# Substitutions in a nanobody modelled against the molybdopterin synthase sulfur carrier subunit

The starting design was a 121-residue nanobody that lay across strands and loops of its target, the molybdopterin synthase sulfur carrier subunit, using all three complementarity-determining regions (CDRs) and part of its framework.

Target sequence: MIQIKFFASLRESIGTSSLNLEYAGESTVADVAKELFERGEEWRLLEERDVLCAVNQTLCGKDAIVNDGDEIAFFPPVTGG

Starting nanobody: EVQLVESGGGLVQPGGSLRLSCAASGRTDGVLSYGWFRQAPGKGRELVASIRSADGRTYYPDSVEGRFTISRDNAKRMVYLQMNSLRAEDTAVYYCAALAVDDDGEPPIYWGQGTQVTVSS

Folding the sequences together gives this model.
């Protein structure tokens, strides 16, 4: 399982603060975000270039590798880009 | 609640080295991760290095792997970015960032004002 957390305006726009996703061999944060898009349009904002992320409490890029048991956090941009 | 001030930017020739410093103050005990981002004109902010406060684990994207090193001095509340083998494409404003947790469930990312790095012959 991968735990995914959403903060600030992302949490409000998506309507939840967290969810768990079954690990299915996703390789990057970007891949995880794409899987969430299949759940509905509200998740599309995660692909915006300005959205920030962290893996296991470490700031990272969307190309960061994700493994089973990891925690991913998404944050809105500070200045809008 | 966390203040970050960068320094150490400047003009450097290709292949050169530069060390950036970030002085952190305020409530730094809640910081989960420090990072360095860069932003070239007309581009978005890109993470180039990060370090986890709890254990010092680091992250680097492929574009800087092996050339950049993030480090901390906890006693001085300093975060550093050592940049080696600099290239023209490394030219950008470099920002120090801190990922902090707060009680409202609104963990902010704090940003410094940025320091300019220019790699040019």
């Amino acid at each position: 399982m991968i735990q995914i957390k959403f903060f600030a305006s992302l949490r409000e726009s998506i309507g939840t603060s967290s969810l768990n996703l079954e690990y299915a061999g996703e390789s990057t944060v970007a891949d995880v975000a794409k899987e969430l898009f299949e759940r509905g349009e509200e998740w599309r904002l995660l692909e915006e270039r300005d959205v920030l992320c962290a893996v296991n409490q470490t700031l990272c890029g969307k190309d960061a590798i994700v493994n089973d048991g990891d925690e991913i956090a998404f944050f809105p941009p500070v200045t809008g880009g | 609640e966390v203040q970050l001030v960068e320094s150490g930017g400047g003009l450097v020739q290709p292949g050169g080295s530069l060390r950036l410093s970030c002085a952190a103050s305020g409530r730094t005990d809640g910081v989960l991760s420090y990072g360095w981002f860069r932003q070239a004109p007309g581009k978005g902010r890109e993470l180039v290095a990060s370090i986890r406060s709890a254990d010092g684990r680091t992250y680097y994207p492929d574009s800087v792997e092996g050339r950049f090193t993030i480090s901390r001095d906890n006693a001085k509340r300093m975060v550093y970015l050592q940049m080696n083998s600099l290239r023209a494409e490394d030219t950008a404003v470099y920002y120090c960032a801190a990922l902090a947790v707060d009680d409202d469930g609104e963990p902010p990312i704090y940003w410094g004002q940025g320091t300019q790095v220019t790699v040019s012959s």

Structures and binding outcomes alike came from computation, and none was measured. Numbering is sequential along each chain and follows no antibody scheme.

Binder Ser33, Phe37, Leu47, Ser50 and Leu99 surrounded target Leu59. In CDR3, Pro107 rested on target Phe7, Ile109 met target Leu52 and Phe75, and Glu106 formed a salt bridge with target Arg11. Each candidate was made by substitution in the reference, the best nanobody so far, and compared with it.

## 1. Arginine 52 to asparagine

Arg52 in CDR2 hydrogen-bonded to the backbone of target Asn56 and leaned on target Thr58. With asparagine swapped in, the nanobody was predicted to bind much like the reference. Asn52 hydrogen-bonded to target Thr58, perhaps offsetting the lost contacts. The substitution was not kept.

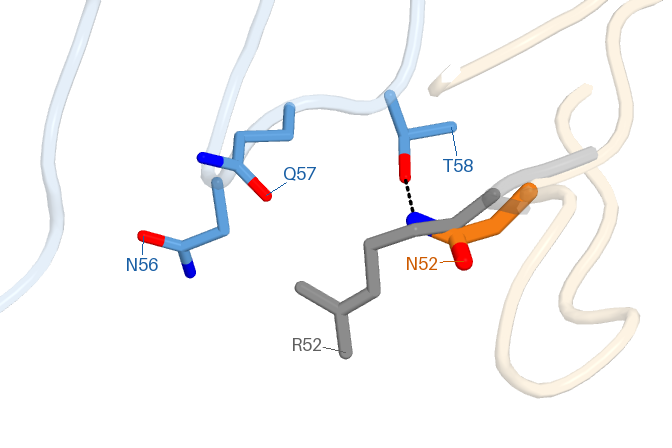
Arginine 52 to asparagine, with the old side chain gray, the new one orange, and target Asn56, Gln57 and Thr58 blue. In every panel, a dashed line is a polar contact in that particular model; the description keeps to bonds found in a majority of the models.

## 2. Serine 50 to valine and isoleucine 109 to serine

Ser50 in CDR2 touched target Leu59 and hydrogen-bonded to its backbone, while Ile109 in CDR3 lay against target Leu52 and Phe75. Grafting valine and serine onto these positions greatly loosened the modelled grip. No reliable pose emerged. Losing a hydroxyl at one site or nonpolar surface at the other could have been responsible.

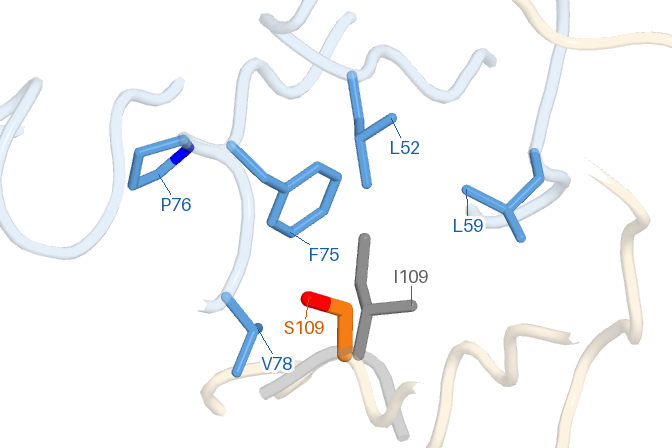
Isoleucine 109 to serine, with target Leu52, Leu59, Phe75, Pro76 and Val78.

## 3. Arginine 57 to serine and glycine 105 to serine

Arg57 in CDR2 had no consistent target contact, and Gly105 in CDR3 only grazed target Arg11. In the modelled complex, the double-serine candidate bound about as favorably as the reference, which was retained. Neither serine engaged the target steadily, suggesting that both positions were peripheral.

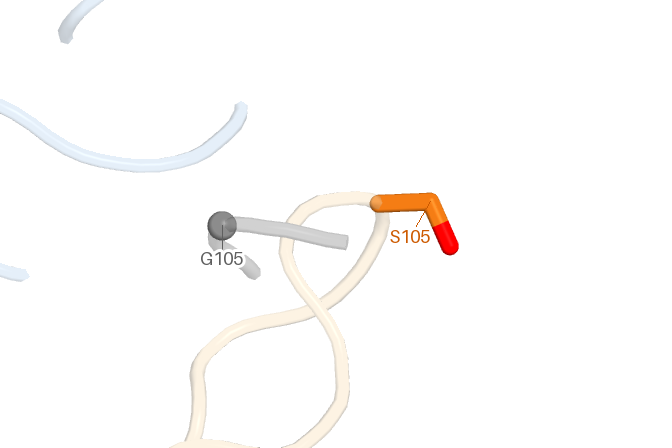
Glycine 105 to serine, with the old binder laid onto the new pose and no target residue near enough to draw.

## 4. Tyrosine 34 to glutamate

Tyr34 in CDR1 made only glancing contact with target Leu59. The computed verdict on glutamate was neutral for binding, and the reference stood. Glu34 was equally marginal, which probably explains why the added charge mattered little.

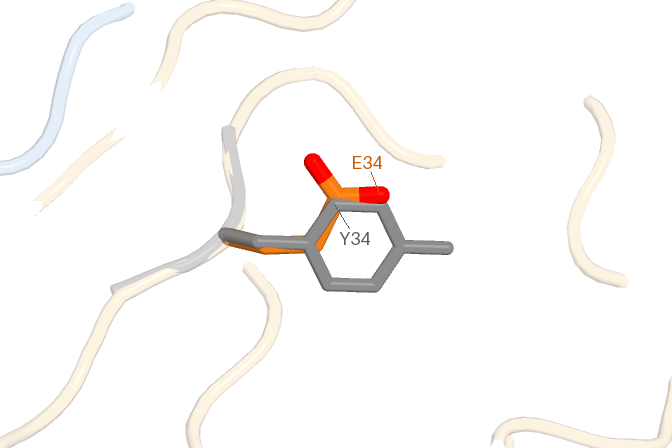
Tyrosine 34 to glutamate, with no target residue near enough to draw.

## 5. Serine 33 to threonine

Ser33 in CDR1 sat against target Thr58 and hydrogen-bonded to the backbone of target Leu59. Introducing threonine brought a decline in predicted binding. Thr33 touched both residues but bonded to the backbone of target Gln57 instead, and binder Tyr59 lost contact with target Ala64. The extra methyl group may have shifted the fit along this loop.

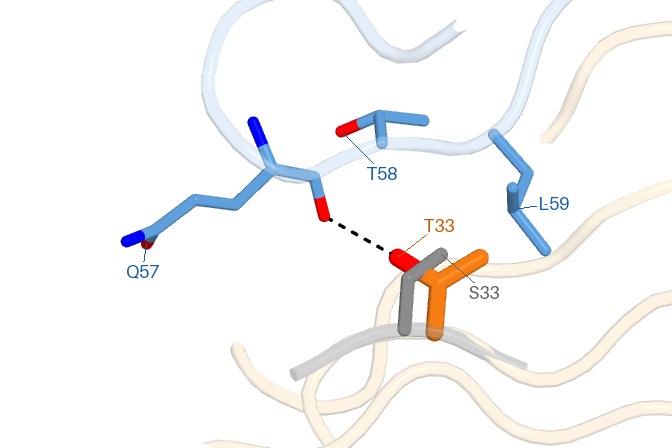
Serine 33 to threonine, with target Gln57, Thr58 and Leu59.

## 6. Serine 33 to glutamate and glycine 105 to lysine

Binder Ser33 held the target loop at Thr58 and Leu59, whereas binder Gly105 brushed target Arg11. With glutamate and lysine in their places, predicted binding deteriorated sharply, and the complex could not be modelled with confidence. Crowding at position 33 would fit the threonine result, although a lysine near target Arg11 might also have been repelled.

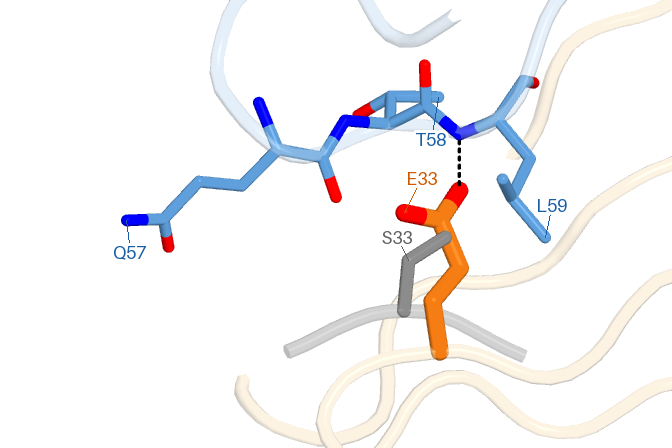
Serine 33 to glutamate, with target Gln57, Thr58 and Leu59.

## 7. Serine 50 to arginine

Binder Ser50 lay against target Leu59 and bonded to its backbone. With arginine swapped in, the nanobody ended up a far weaker predicted binder. No dependable pose was found, plausibly because a long, charged side chain could not fit where serine approached the target backbone.

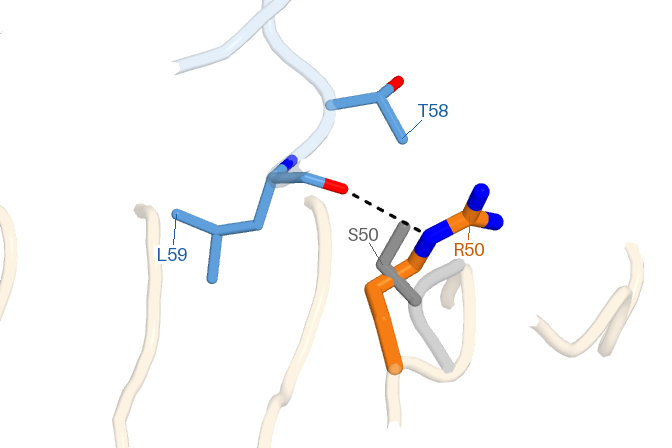
Serine 50 to arginine, with target Thr58 and Leu59.

## 8. Proline 107 to leucine

Pro107 in CDR3 rested on target Phe7. Grafting leucine onto the reference improved its modelled grip. Leu107 kept that contact and also reached target Phe75, suggesting that a flexible aliphatic side chain fitted this aromatic patch more fully. This candidate became the reference.

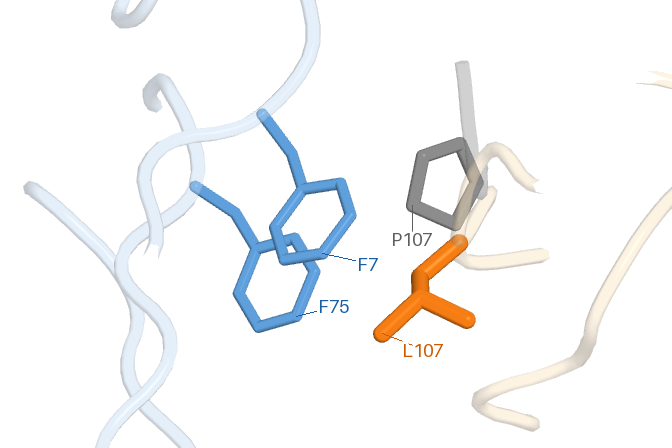
Proline 107 to leucine, with target Phe7 and Phe75.

## 9. Tyrosine 34 to glutamate and arginine 52 to asparagine

Binder Tyr34 skimmed target Leu59, and binder Arg52 engaged target Thr58 and the backbone of target Asn56. In the modelled complex, the candidate carrying glutamate and asparagine bound more favorably than the reference, and both were carried forward.

Glu34 remained marginal. Asn52 hydrogen-bonded to the target backbone at Asn56 and Gln57, and it both bonded to and packed against target Thr58. A short amide that donates and accepts hydrogen bonds seems suited to this loop. Neither substitution had helped alone in the starting design, so the gain may have depended on their pairing or on Leu107.

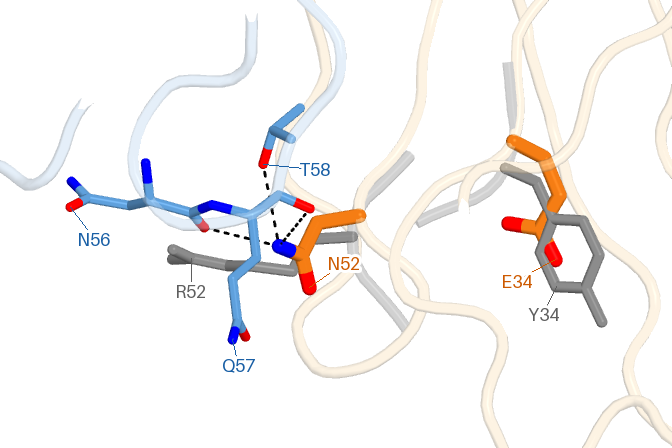
Arginine 52 to asparagine and tyrosine 34 to glutamate, with target Asn56, Gln57 and Thr58.

## 10. Leucine 99 to glutamate

Leu99 in CDR3 nestled against target Leu59 and Phe75. Glutamate was computed to be destabilizing for binding. Glu99 touched the same residues, probably at the cost of placing a charge against nonpolar surface. Other contacts rearranged, and binder Asn52 lost its bond to the backbone of target Asn56.

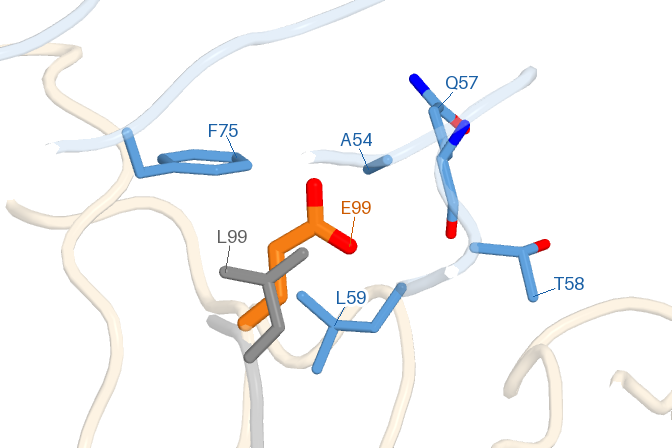
Leucine 99 to glutamate, with target Ala54, Gln57, Thr58, Leu59 and Phe75.

## 11. Leucine 99 to valine

The same leucine, adjoining target Leu59 and Phe75, was next changed to valine. This produced no appreciable shift in predicted binding, and Leu99 stayed. Val99 kept both contacts, while binder Ile109 gained a backbone-to-backbone hydrogen bond with target Val78. Nonpolar character appeared to matter more here than exact size.

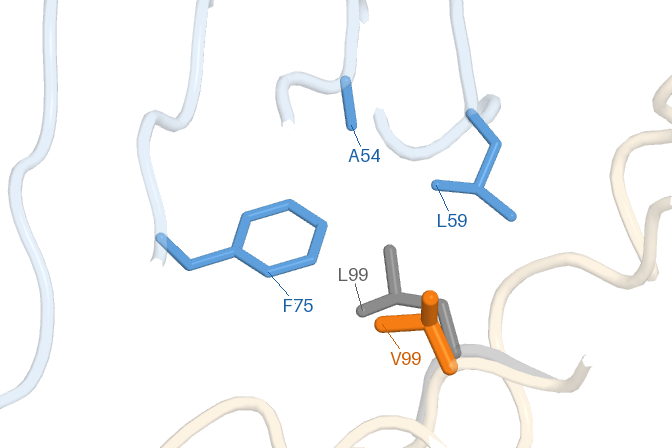
Leucine 99 to valine, with target Ala54, Leu59 and Phe75.

## 12. Glycine 35 to valine

Gly35 in CDR1 scarcely reached target Leu59. With valine there, predicted binding deteriorated greatly. Val35 pressed against target Leu59, but binder Ser33 lost its hydrogen bond to that residue's backbone and its packing with target Thr58 and Leu59. The added bulk probably pushed the loop away from the serine.

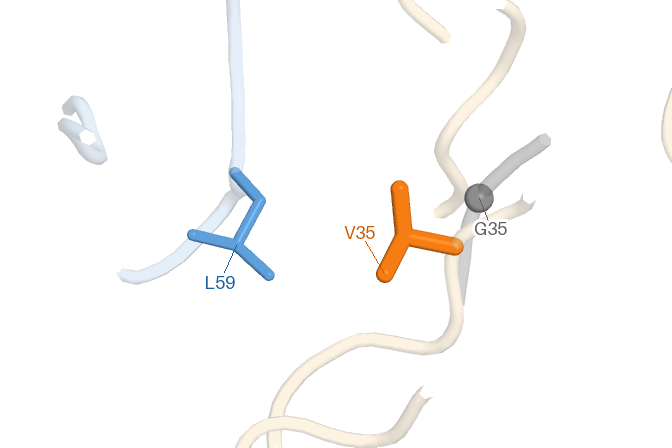
Glycine 35 to valine, with target Leu59.

## 13. Glutamate 34 to tyrosine

Binder Glu34 lay at the fringe of target Leu59. With tyrosine swapped back in, the nanobody was expected to bind much like the reference. Tyr34 made equally little contact. The reversal pointed to Asn52, in the presence of Leu107, as the likely source of the gain in candidate 9. The reference kept Glu34.

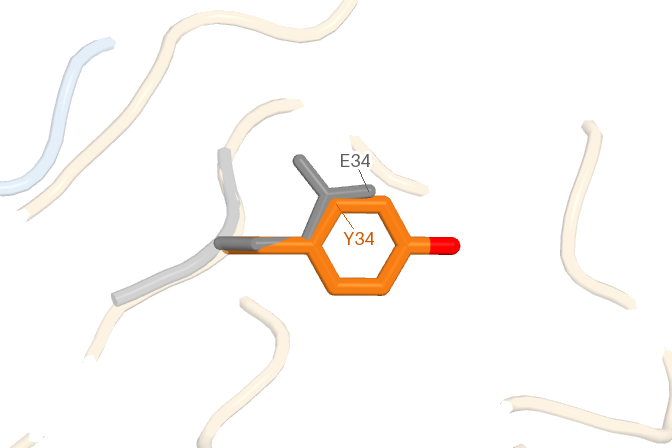
Glutamate 34 to tyrosine, with no target residue near enough to draw.

## 14. Tyrosine 110 to valine

Tyr110 in CDR3 lightly touched the target's terminal Gly80 and Gly81. Placing valine there loosened the modelled grip. Val110 had no persistent target contact. Such faint contacts do not readily explain the decline, and the tyrosine may instead have supported the shape of CDR3.

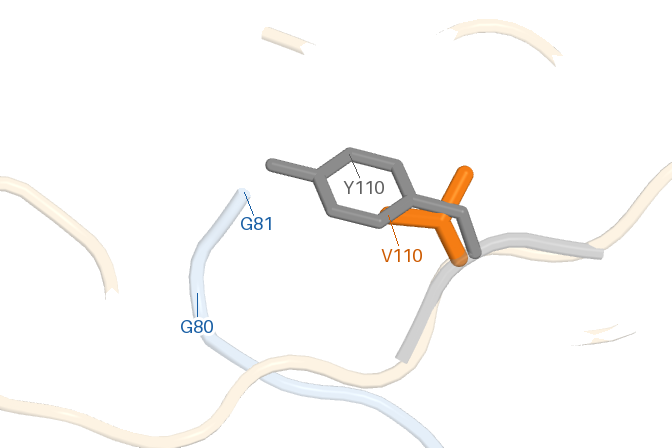
Tyrosine 110 to valine, with target Gly80 and Gly81.

## 15. Serine 50 to isoleucine and isoleucine 109 to glycine

Binder Ser50 bonded to the backbone of target Leu59, and binder Ile109 now lay against target Leu52 and Pro77. In the modelled complex, the candidate with both substitutions bound far less favorably than the reference.

Ile50 touched target Leu59 and Cys60 without the hydrogen bond, and Gly109 merely grazed target Val78. Binder Leu47 lost contact with target Leu59, and binder Asn52 lost its bonds to the target backbone. Crowding at position 50 and lost packing at 109 were both plausible causes and could not be separated.

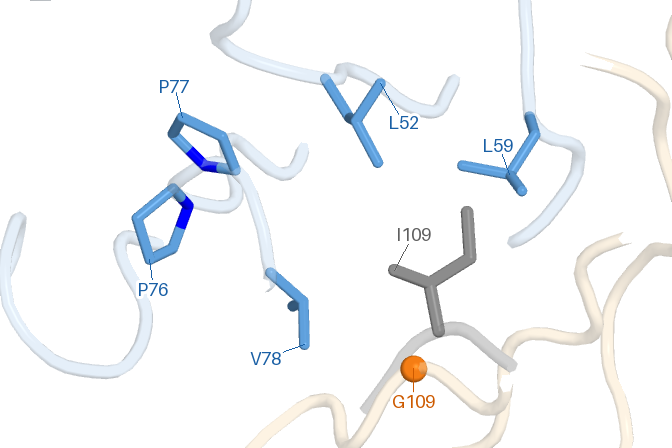
Isoleucine 109 to glycine, with target Leu52, Leu59, Pro76, Pro77 and Val78.

## 16. Leucine 107 to phenylalanine

Binder Leu107 spanned target Phe7 and Phe75. The computed verdict on phenylalanine was destabilizing for binding. Phe107 kept both partners and some packing appeared elsewhere, but binder Asn52 and Glu106 lost their bonds to the target backbone at Asn56 and Ala8, respectively. The larger, rigid ring may have displaced the binder where leucine had fitted.

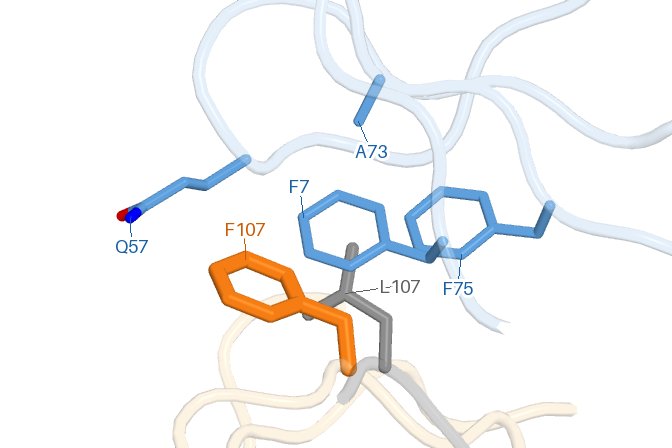
Leucine 107 to phenylalanine, with target Phe7, Gln57, Ala73 and Phe75.

## The final design and what the predictions favor

Candidate 9 was the best design, carrying tyrosine 34 to glutamate, arginine 52 to asparagine and proline 107 to leucine. Its predicted binding was far better than that of the start, and its interface was modelled with moderate confidence.

Final nanobody: EVQLVESGGGLVQPGGSLRLSCAASGRTDGVLSEGWFRQAPGKGRELVASINSADGRTYYPDSVEGRFTISRDNAKRMVYLQMNSLRAEDTAVYYCAALAVDDDGELPIYWGQGTQVTVSS

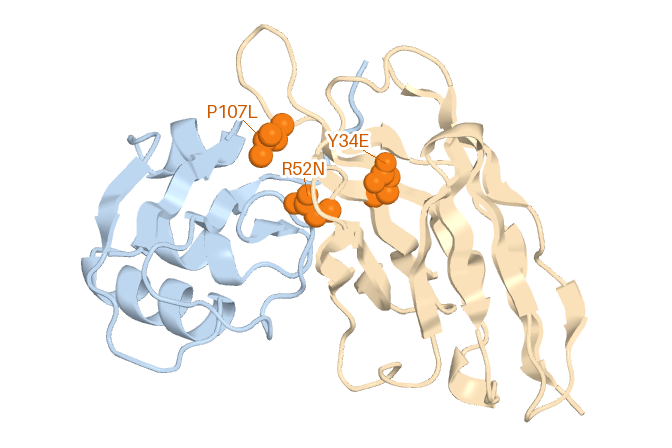
The final complex, with the target pale blue, the binder pale orange and the side chains that differ from the start as orange spheres.

Along the target loop from Asn56 to Leu59, the predictions favor small polar binder residues that can bond to its backbone: serine at 33 and 50, and asparagine at 52 when Leu107 is present. Glycine at 35 appears to leave room for this close approach.

Against target Phe7, Leu52, Leu59 and Phe75, they favor aliphatic binder side chains: leucine at 107, leucine or valine at 99, and probably isoleucine at 109, which was never changed alone. Binder Tyr59 and Glu106 supplied polar contacts to target Asp63 and Arg11, respectively, but were not varied. Binder position 34 tolerated tyrosine or glutamate, whereas 110 fared better with tyrosine than valine.

The predictions argue against added bulk at binder positions 33, 35 and 50, a negative charge at 99 and phenylalanine at 107. Extra packing did not pay off when it cost hydrogen bonds to the target backbone.